# Substitutions in an antibody Fv against a clostridial DUF3243 protein

A single tryptophan, on a helix of a DUF3243 domain-containing protein from Clostridia, meets all three VH loops and one VL loop of the starting antibody Fv. It borders a largely helical, hydrophobic surface with a polar rim.

Target sequence: MPDQEKEWEQWKDSLSMVVSLGGKLGFEEKTMNNIAFRLGNWLAAHVDPMNREQRVIKELWDVAGEDERRVLAALITRMVSDGRRQEDMVH

Starting design: VH: QITLKESGPTLVKPTQTLTLTCTFSGFSIDIEYVLNSWIRQPPGKALEWLASISGGDNKIYNPSLKSRLTVTKDTSKNQVVLTMTNMDPVDTATYYCARVVYLIIVYWGQGTLVTVSS VL: DIQMTQSPSSLSTSVGDRVTITCRASQDISTYLAWYQQKPGKAPKLLIYDATSLRSGVASRFSGSGSGTDFTFTISSLQPEDVATYFCQQDYGEPWTFGQGTKLEIK

Co-folded model of the target and the binder:
Amino acid sequence: MPDQEKEWEQWKDSLSMVVSLGGKLGFEEKTMNNIAFRLGNWLAAHVDPMNREQRVIKELWDVAGEDERRVLAALITRMVSDGRRQEDMVH
Amino acid sequence: QITLKESGPTLVKPTQTLTLTCTFSGFSIDIEYVLNSWIRQPPGKALEWLASISGGDNKIYNPSLKSRLTVTKDTSKNQVVLTMTNMDPVDTATYYCARVVYLIIVYWGQGTLVTVSS
Amino acid sequence: DIQMTQSPSSLSTSVGDRVTITCRASQDISTYLAWYQQKPGKAPKLLIYDATSLRSGVASRFSGSGSGTDFTFTISSLQPEDVATYFCQQDYGEPWTFGQGTKLEIK
Repeated sequence: MPDQEKEWEQWKDSLSMVVSLGGKLGFEEKTMNNIAFRLGNWLAAHVDPMNREQRVIKELWDVAGEDERRVLAALITRMVSDGRRQEDMVH
Repeated sequence: QITLKESGPTLVKPTQTLTLTCTFSGFSIDIEYVLNSWIRQPPGKALEWLASISGGDNKIYNPSLKSRLTVTKDTSKNQVVLTMTNMDPVDTATYYCARVVYLIIVYWGQGTLVTVSS
Repeated sequence: DIQMTQSPSSLSTSVGDRVTITCRASQDISTYLAWYQQKPGKAPKLLIYDATSLRSGVASRFSGSGSGTDFTFTISSLQPEDVATYFCQQDYGEPWTFGQGTKLEIK
């Protein structure tokens, strides 16, 4: 399913841009899980999933407790933080 | 260099509609999960959040003012626009645009004073 | 709406003194609090986010502490350039709200 794979990669690129901006703004790595968790809660409340992969992540988020959400946020942050996605897309 | 510049009228009569534009330089407003916000400060009072819009076109409004507010964006001009209807002298304030990353306000414009008076 | 109450409303002290400003939230907001500095005629500047984290490029004499409902902002040794109004802001829940501010002056 090329279109769903493209949407998944675009979603990861969008998140990678936020992570990159956080780094450029000097947000401390040790607090990144806390602020990523906060953003994750906002995204879950305001943004509908566009594909199966995003839906799985949202469903996991919805049933997760706070500590589990922090782990999910940390894993997603690492997933989108590879060198290709960390390139400076804006700023 | 990242800059945010508010523009629009500085004097508005009661009942008129205020339209303010924030022009962003040095970055794109079209970053899906980054918010751009409008915040005002009446003279001698606390700052008040009005509305936010993300690059993904998610719009959030202060519930106390929602019926009077519309926030939109024009990606081709890299601009965010606030419309506020039925202006009243109590709406006299400095209006700021702001950029929000990780739900943290990281950049503010210089602000524009809008006076509502007969 | 979450109310943010600051104290004191104004403070006058000497260069080199320790300055403490408090902010109380009307409900538990975890660590979702930021501190801003605003000089007359200027836009606010972010100093501290997530209650305790110092924004990059901000002087180390500024610090924040607290969680839940009670938060403290500290300047360890006041400098002349620190004359400003300081306020807190919660980003826990919409509408995001601000404290009334604390005007800091030098004797």

All structures and outcomes here come from computational prediction, not from an assay. Numbering runs sequentially along each chain. Binder residues carry the prefix VH or VL, and unprefixed residues belong to the target. Each trial modifies the best design so far, called the reference, and is compared with it.

## Trial 1: VH Y33R

VH Tyr33, in CDR-H1, hydrogen-bonds to Trp11 and lies against Trp11, Ser14, Leu15, Leu43 and Val47. When it becomes arginine, what follows for predicted binding is severe impairment. The variant cannot be placed reliably, so its contacts are unknown, but a charge probably suits this hydrophobic pocket poorly.

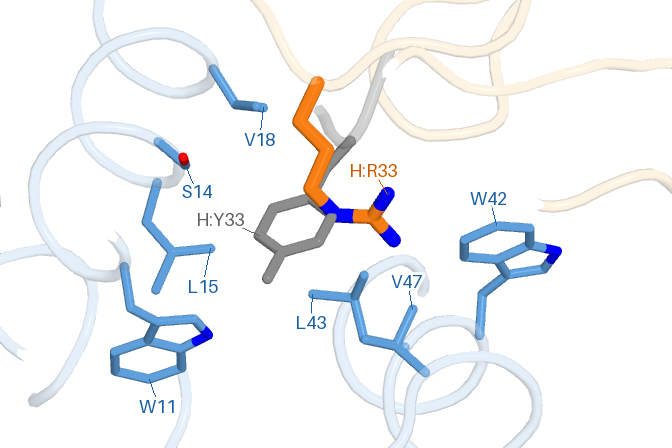
VH Y33R laid onto the earlier pose near Trp11, Leu15 and Leu43, with the old side chain gray, the new one orange and target residues blue. In every panel, a dashed line is a polar contact in that particular model; a bond that most other predictions lack is treated as absent in the text.

## Trial 2: VH L35I

VH Leu35, in CDR-H1, rests on Trp42. The binder with isoleucine is a weaker predicted hit than the reference. Trp42 remains in contact, but VH Val106 loses Phe27 and VL Asp50 loses Ile35. Branching closer to the backbone may shift the surrounding loops.

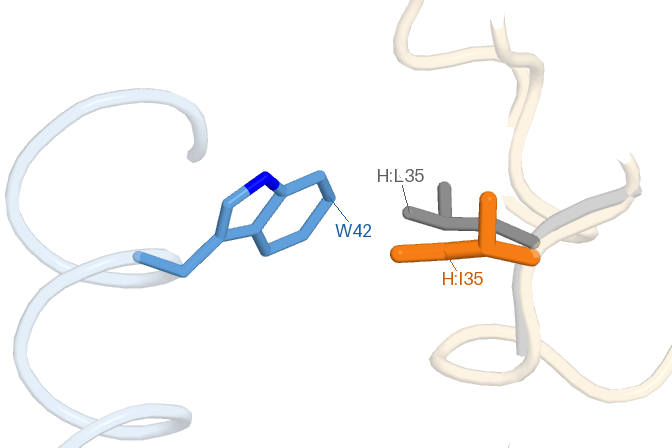
VH L35I beside Trp42.

## Trial 3: VH E32R

VH Glu32, in CDR-H1, hydrogen-bonds to Ser14. Arginine here stabilizes the modelled complex, and the variant becomes the reference. The new side chain lies against Ser14 and forms a salt bridge with Glu7, so charge complementarity is a likely reason. Elsewhere, VL Tyr49 gains Thr31 and Ile35, while VH Tyr33 loses its hydrogen bond to Trp11.

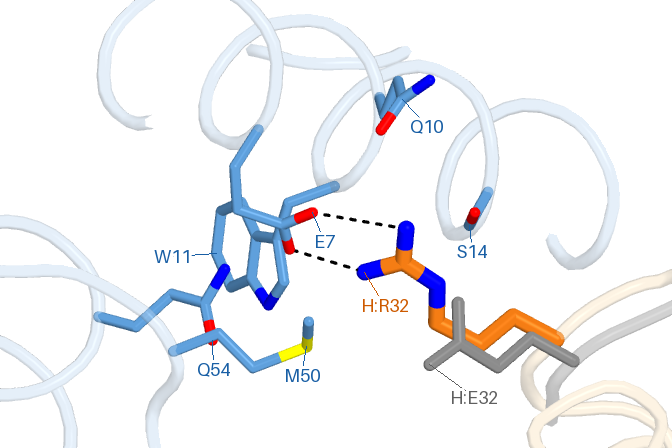
VH E32R near Glu7, Gln10, Trp11 and Ser14.

## Trial 4: VH V34I

VH Val34, in CDR-H1, only grazes Val18 and Leu21. Isoleucine appears inconsequential for predicted binding and is not retained. It does settle against both residues, which suggests that extra contact need not bring a net benefit.

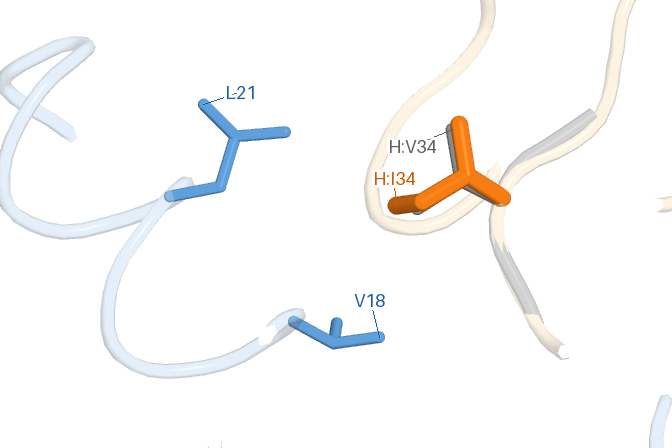
VH V34I beside Val18 and Leu21.

## Trial 5: VH Y102F + VL E94D

VH Tyr102, in CDR-H3, sits among Val18, Gly22, Phe27, Met32, Ile35, Ala36 and Leu39, while VL Glu94, in CDR-L3, hydrogen-bonds to Trp42 and His46. They become phenylalanine and aspartate, with no net effect on predicted binding, and the reference stands.

Phenylalanine keeps the same neighbours and adds Val19, whereas the shorter aspartate bonds only to His46. The hydroxyl seems unnecessary for occupying the pocket, although opposing effects could be cancelling.

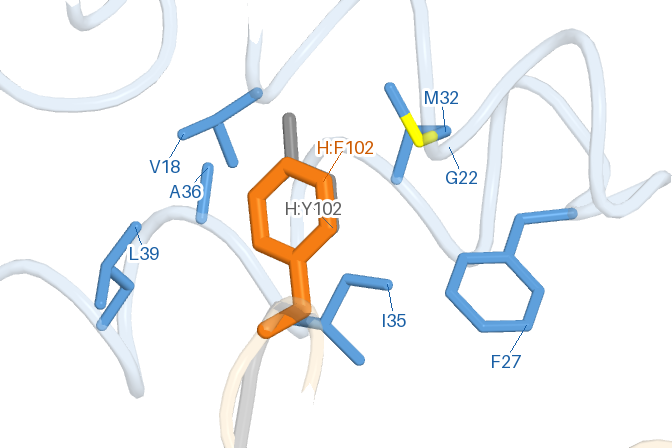
VH Y102F among Val18, Phe27, Met32, Ile35 and Leu39.

## Trial 6: VH R32H

VH Arg32 pairs with Glu7 and touches Ser14. With histidine, the design is predicted to bind more weakly than the reference. The Ser14 contact survives but the salt bridge does not, presumably because histidine is shorter and mostly uncharged.

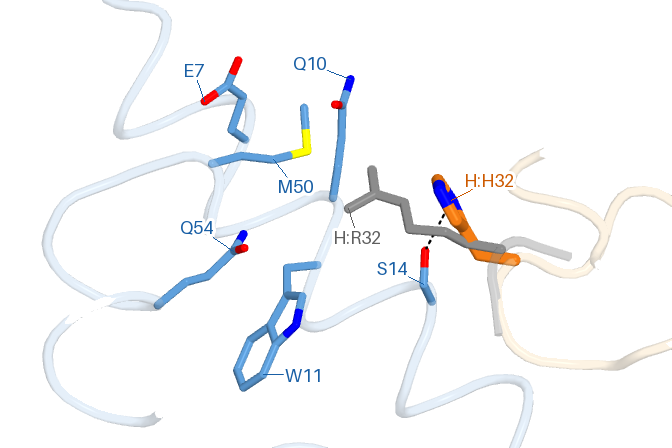
VH R32H near Glu7 and Ser14.

## Trial 7: VL Y92Q

VL Tyr92, in CDR-L3, has no persistent contact with the target. Substituting glutamine stabilizes the predicted complex and is carried forward.

Glutamine likewise finds no lasting partner. However, VL Thr31 and VL Tyr32 gain hydrogen bonds to Asn34, and VH Leu103 regains contact with Arg38, while VL Tyr49 loses its bond to Thr31. The benefit may be indirect, through a resettling of neighbouring loops.

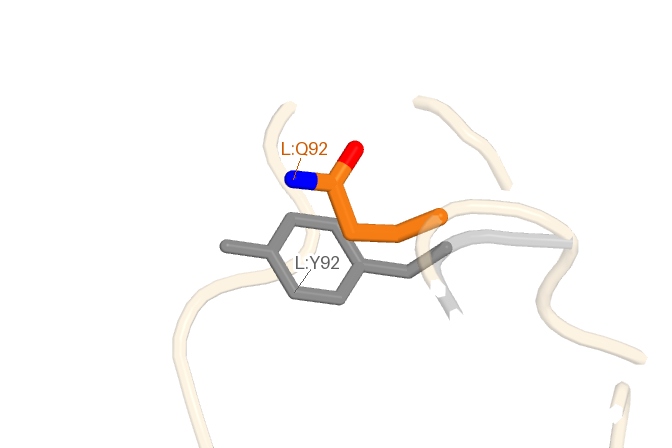
VL Y92Q, with no target residue close enough to draw.

## Trial 8: VL W96Y

VL Trp96, in CDR-L3, lightly brushes Trp42. Tyrosine appears to make no difference to computed binding, so the reference is kept. The smaller ring skims Arg38 and Trp42, and VL Tyr32 gains a bond to the Asn34 backbone. Either aromatic residue seems adequate for so marginal a contact.

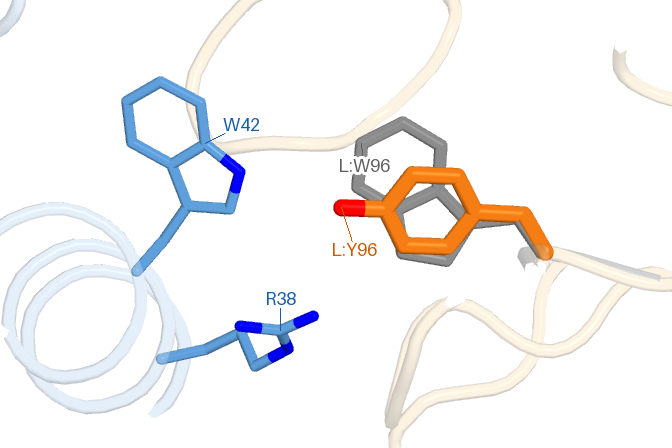
VL W96Y near Arg38 and Trp42.

## Trial 9: VL D91Y

VL Asp91, in CDR-L3, lies against Arg38 and forms a salt bridge with it. Changing it to tyrosine impairs predicted binding. The new residue holds Arg38 only through a backbone hydrogen bond, and VH Phe27 loses Leu21. Removal of the countercharge is the likeliest cause.

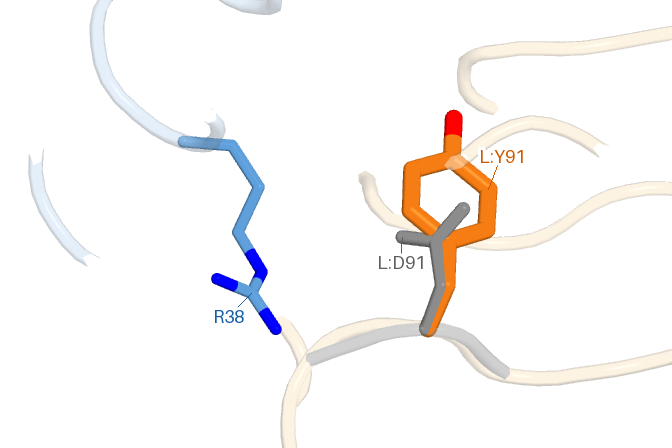
VL D91Y beside Arg38.

## Trial 10: VL E94D

VL Glu94, which bonds to both Trp42 and His46, now becomes aspartate on its own. This binder is a weaker predicted hit than the reference. The Trp42 bond again disappears, as does one from VH Asn58 to the His46 backbone, suggesting that reach matters as well as charge. In trial 5, the accompanying substitution or the different reference may have masked this cost.

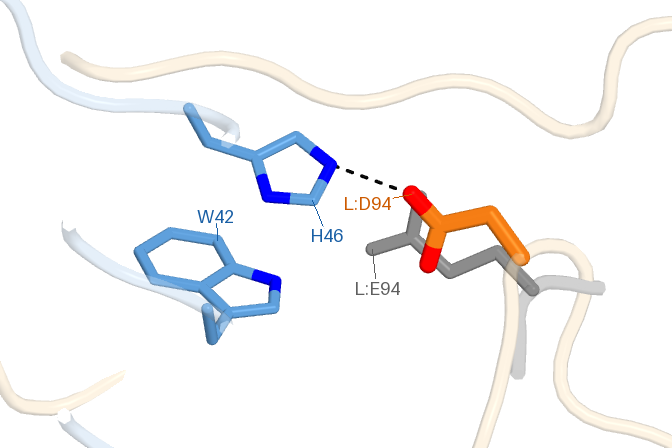
VL E94D beside Trp42 and His46.

## Trial 11: VH F27H + VL Y49R

VH Phe27, in CDR-H1, touches Leu21. The framework residue VL Tyr49 lies against the target's Phe27 and Thr31 and bonds to the Glu28 backbone. Histidine and arginine at these positions greatly destabilize the modelled complex.

Histidine makes no sustained contact, and arginine touches the target's Phe27 and Ile35 without the backbone bond. VH Tyr102 and VH Val106 also lose the target's Phe27, and VH Tyr107 loses Leu25. Disruption of this hydrophobic cluster is a plausible cause, but neither substitution can be blamed alone.

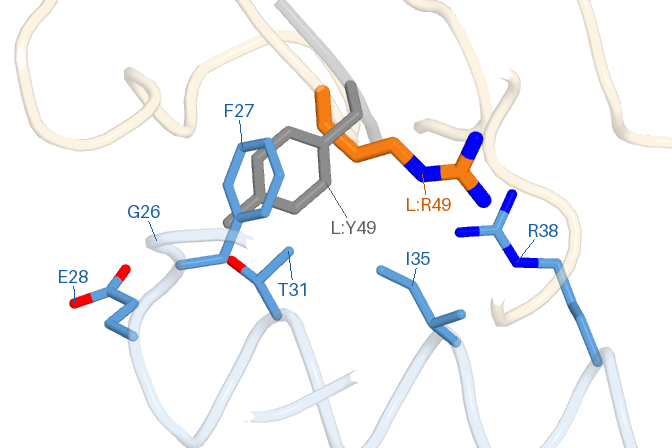
VL Y49R near the target's Phe27, Glu28, Thr31 and Ile35.

## Trial 12: VH G26I + VL Y49R

VH Gly26, in CDR-H1, has no regular target partner, while VL Tyr49 engages Phe27, Glu28 and Thr31. Replacing them with isoleucine and arginine appears highly detrimental to predicted binding. No dependable pose emerges from which to read contacts. Suspicion falls on VL Y49R, shared with the previous trial, although losing a flexible glycine could also strain the loop.

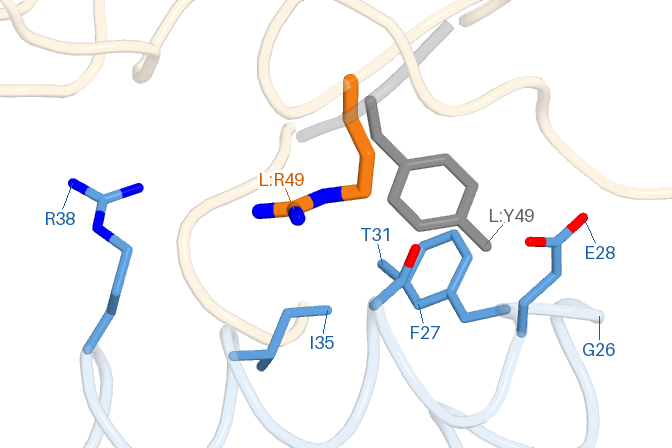
VL Y49R with the target's Gly26, Phe27, Glu28 and Thr31.

## Trial 13: VH Y33F + VH I60V

VH Tyr33 still occupies its pocket without the Trp11 hydrogen bond, and VH Ile60, in CDR-H2, rests on Trp42. They become phenylalanine and valine. Predicted binding is enhanced, and both enter the reference.

Phenylalanine keeps Trp11, Ser14, Leu15 and Leu43 but gives up Val47, while valine touches His46 as well as Trp42. VL Tyr32 gains Phe37 and a bond to the Asn34 backbone. Shedding a hydroxyl in nonpolar surroundings may help, as may the fit of valine; their contributions cannot be separated.

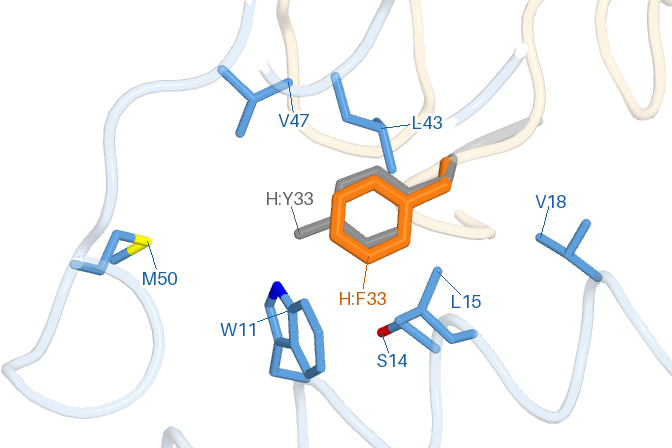
VH Y33F among Trp11, Ser14, Leu15, Leu43 and Val47.

## Trial 14: VH R32L

VH Arg32 now hydrogen-bonds to Ser14 in addition to pairing with Glu7. The binder with leucine is expected to be a far weaker hit than the reference. Leucine touches Ser14 but can make neither polar interaction. Together with glutamate and histidine, it points to a preference for a long, positively charged side chain.

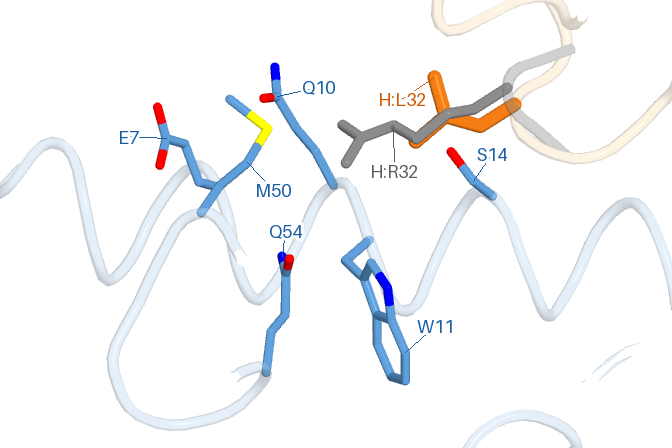
VH R32L near Glu7, Trp11 and Ser14.

## Trial 15: VH L103G

VH Leu103, in CDR-H3, nestles against Arg38, Leu39 and Trp42. Glycine strongly destabilizes the computed complex. Those contacts vanish, and the adjacent VH Tyr102 loses Gly22 and Ala36. Removing the side chain probably leaves a cavity and loosens the loop.

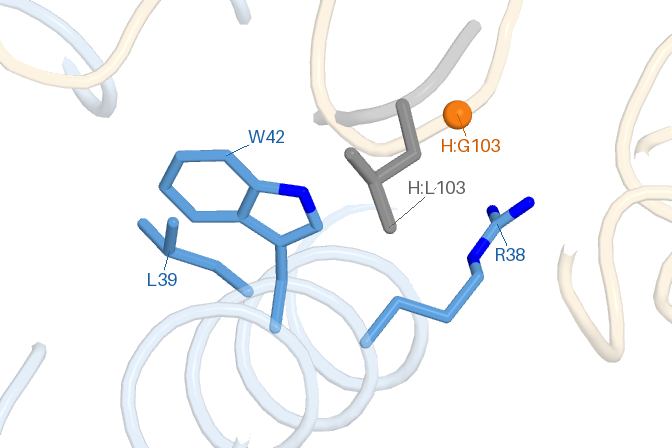
VH L103G beside Arg38, Leu39 and Trp42.

## Trial 16: VH V106R + VL T31F

VH Val106, in CDR-H3, covers Leu25 and Phe27, and VL Thr31, in CDR-L1, hydrogen-bonds to Asn34. Arginine and phenylalanine together appear very harmful to predicted binding.

Arginine touches Leu25 and bonds to its backbone but loses Phe27. Phenylalanine meets Arg70 instead of Asn34, and VL Tyr32 also loses its bonds to Asn34. The cost could arise at the hydrophobic patch, the polar network or both.

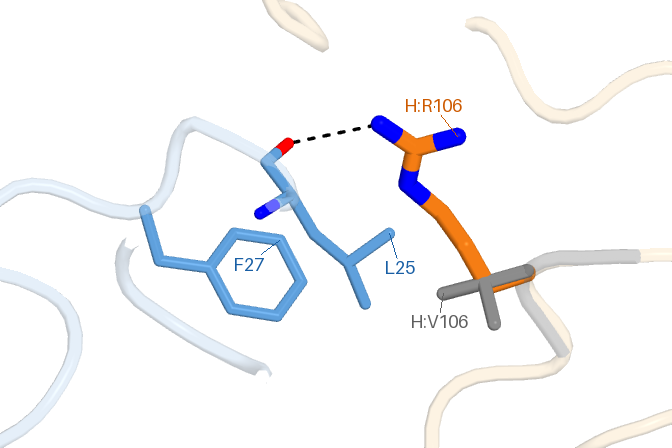
VH V106R beside the target's Leu25 and Phe27.

## The resulting design

The best design carries VH E32R + VH Y33F + VH I60V + VL Y92Q. It is predicted to bind far better than the starting Fv, and its interface is modelled with confidence.

Final design: VH: QITLKESGPTLVKPTQTLTLTCTFSGFSIDIRFVLNSWIRQPPGKALEWLASISGGDNKVYNPSLKSRLTVTKDTSKNQVVLTMTNMDPVDTATYYCARVVYLIIVYWGQGTLVTVSS VL: DIQMTQSPSSLSTSVGDRVTITCRASQDISTYLAWYQQKPGKAPKLLIYDATSLRSGVASRFSGSGSGTDFTFTISSLQPEDVATYFCQQDQGEPWTFGQGTKLEIK

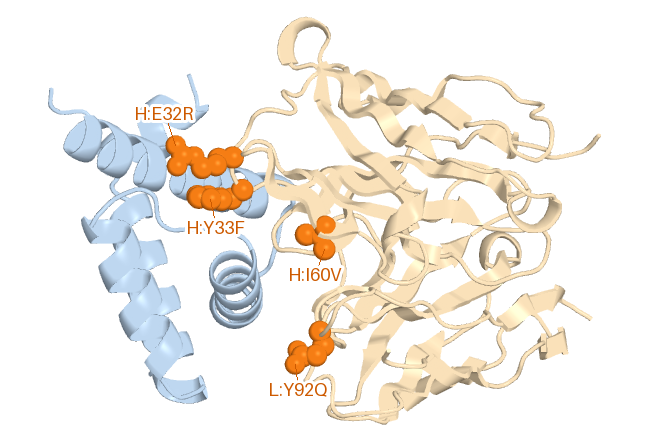
The final complex, with the target pale blue, the binder pale orange and side chains that differ from the start as orange spheres.

## What the target asks of a binder

The predictions favor a hydrophobic centre supplied by VH. An aromatic ring at VH 33 faces Trp11, Leu15 and Leu43, and another at VH 102 fills the pocket between Val18, Phe27 and Leu39. Leucines at VH 35 and VH 103, with a small aliphatic residue at VH 60, surround Trp42.

At the rim, they favor matched charge and sufficient reach: arginine at VH 32 for Glu7, aspartate at VL 91 for Arg38, and glutamate at VL 94 for Trp42 and His46. Glutamine is preferred to tyrosine at VL 92, apparently indirectly.

They disfavor placing charge in the VH 33 pocket, removing the VH 103 side chain and breaking either salt bridge. On the less direct evidence of paired substitutions, they also favor keeping arginine away from the Leu25 and Phe27 patch and preserving the VL hydrogen bonds to Asn34.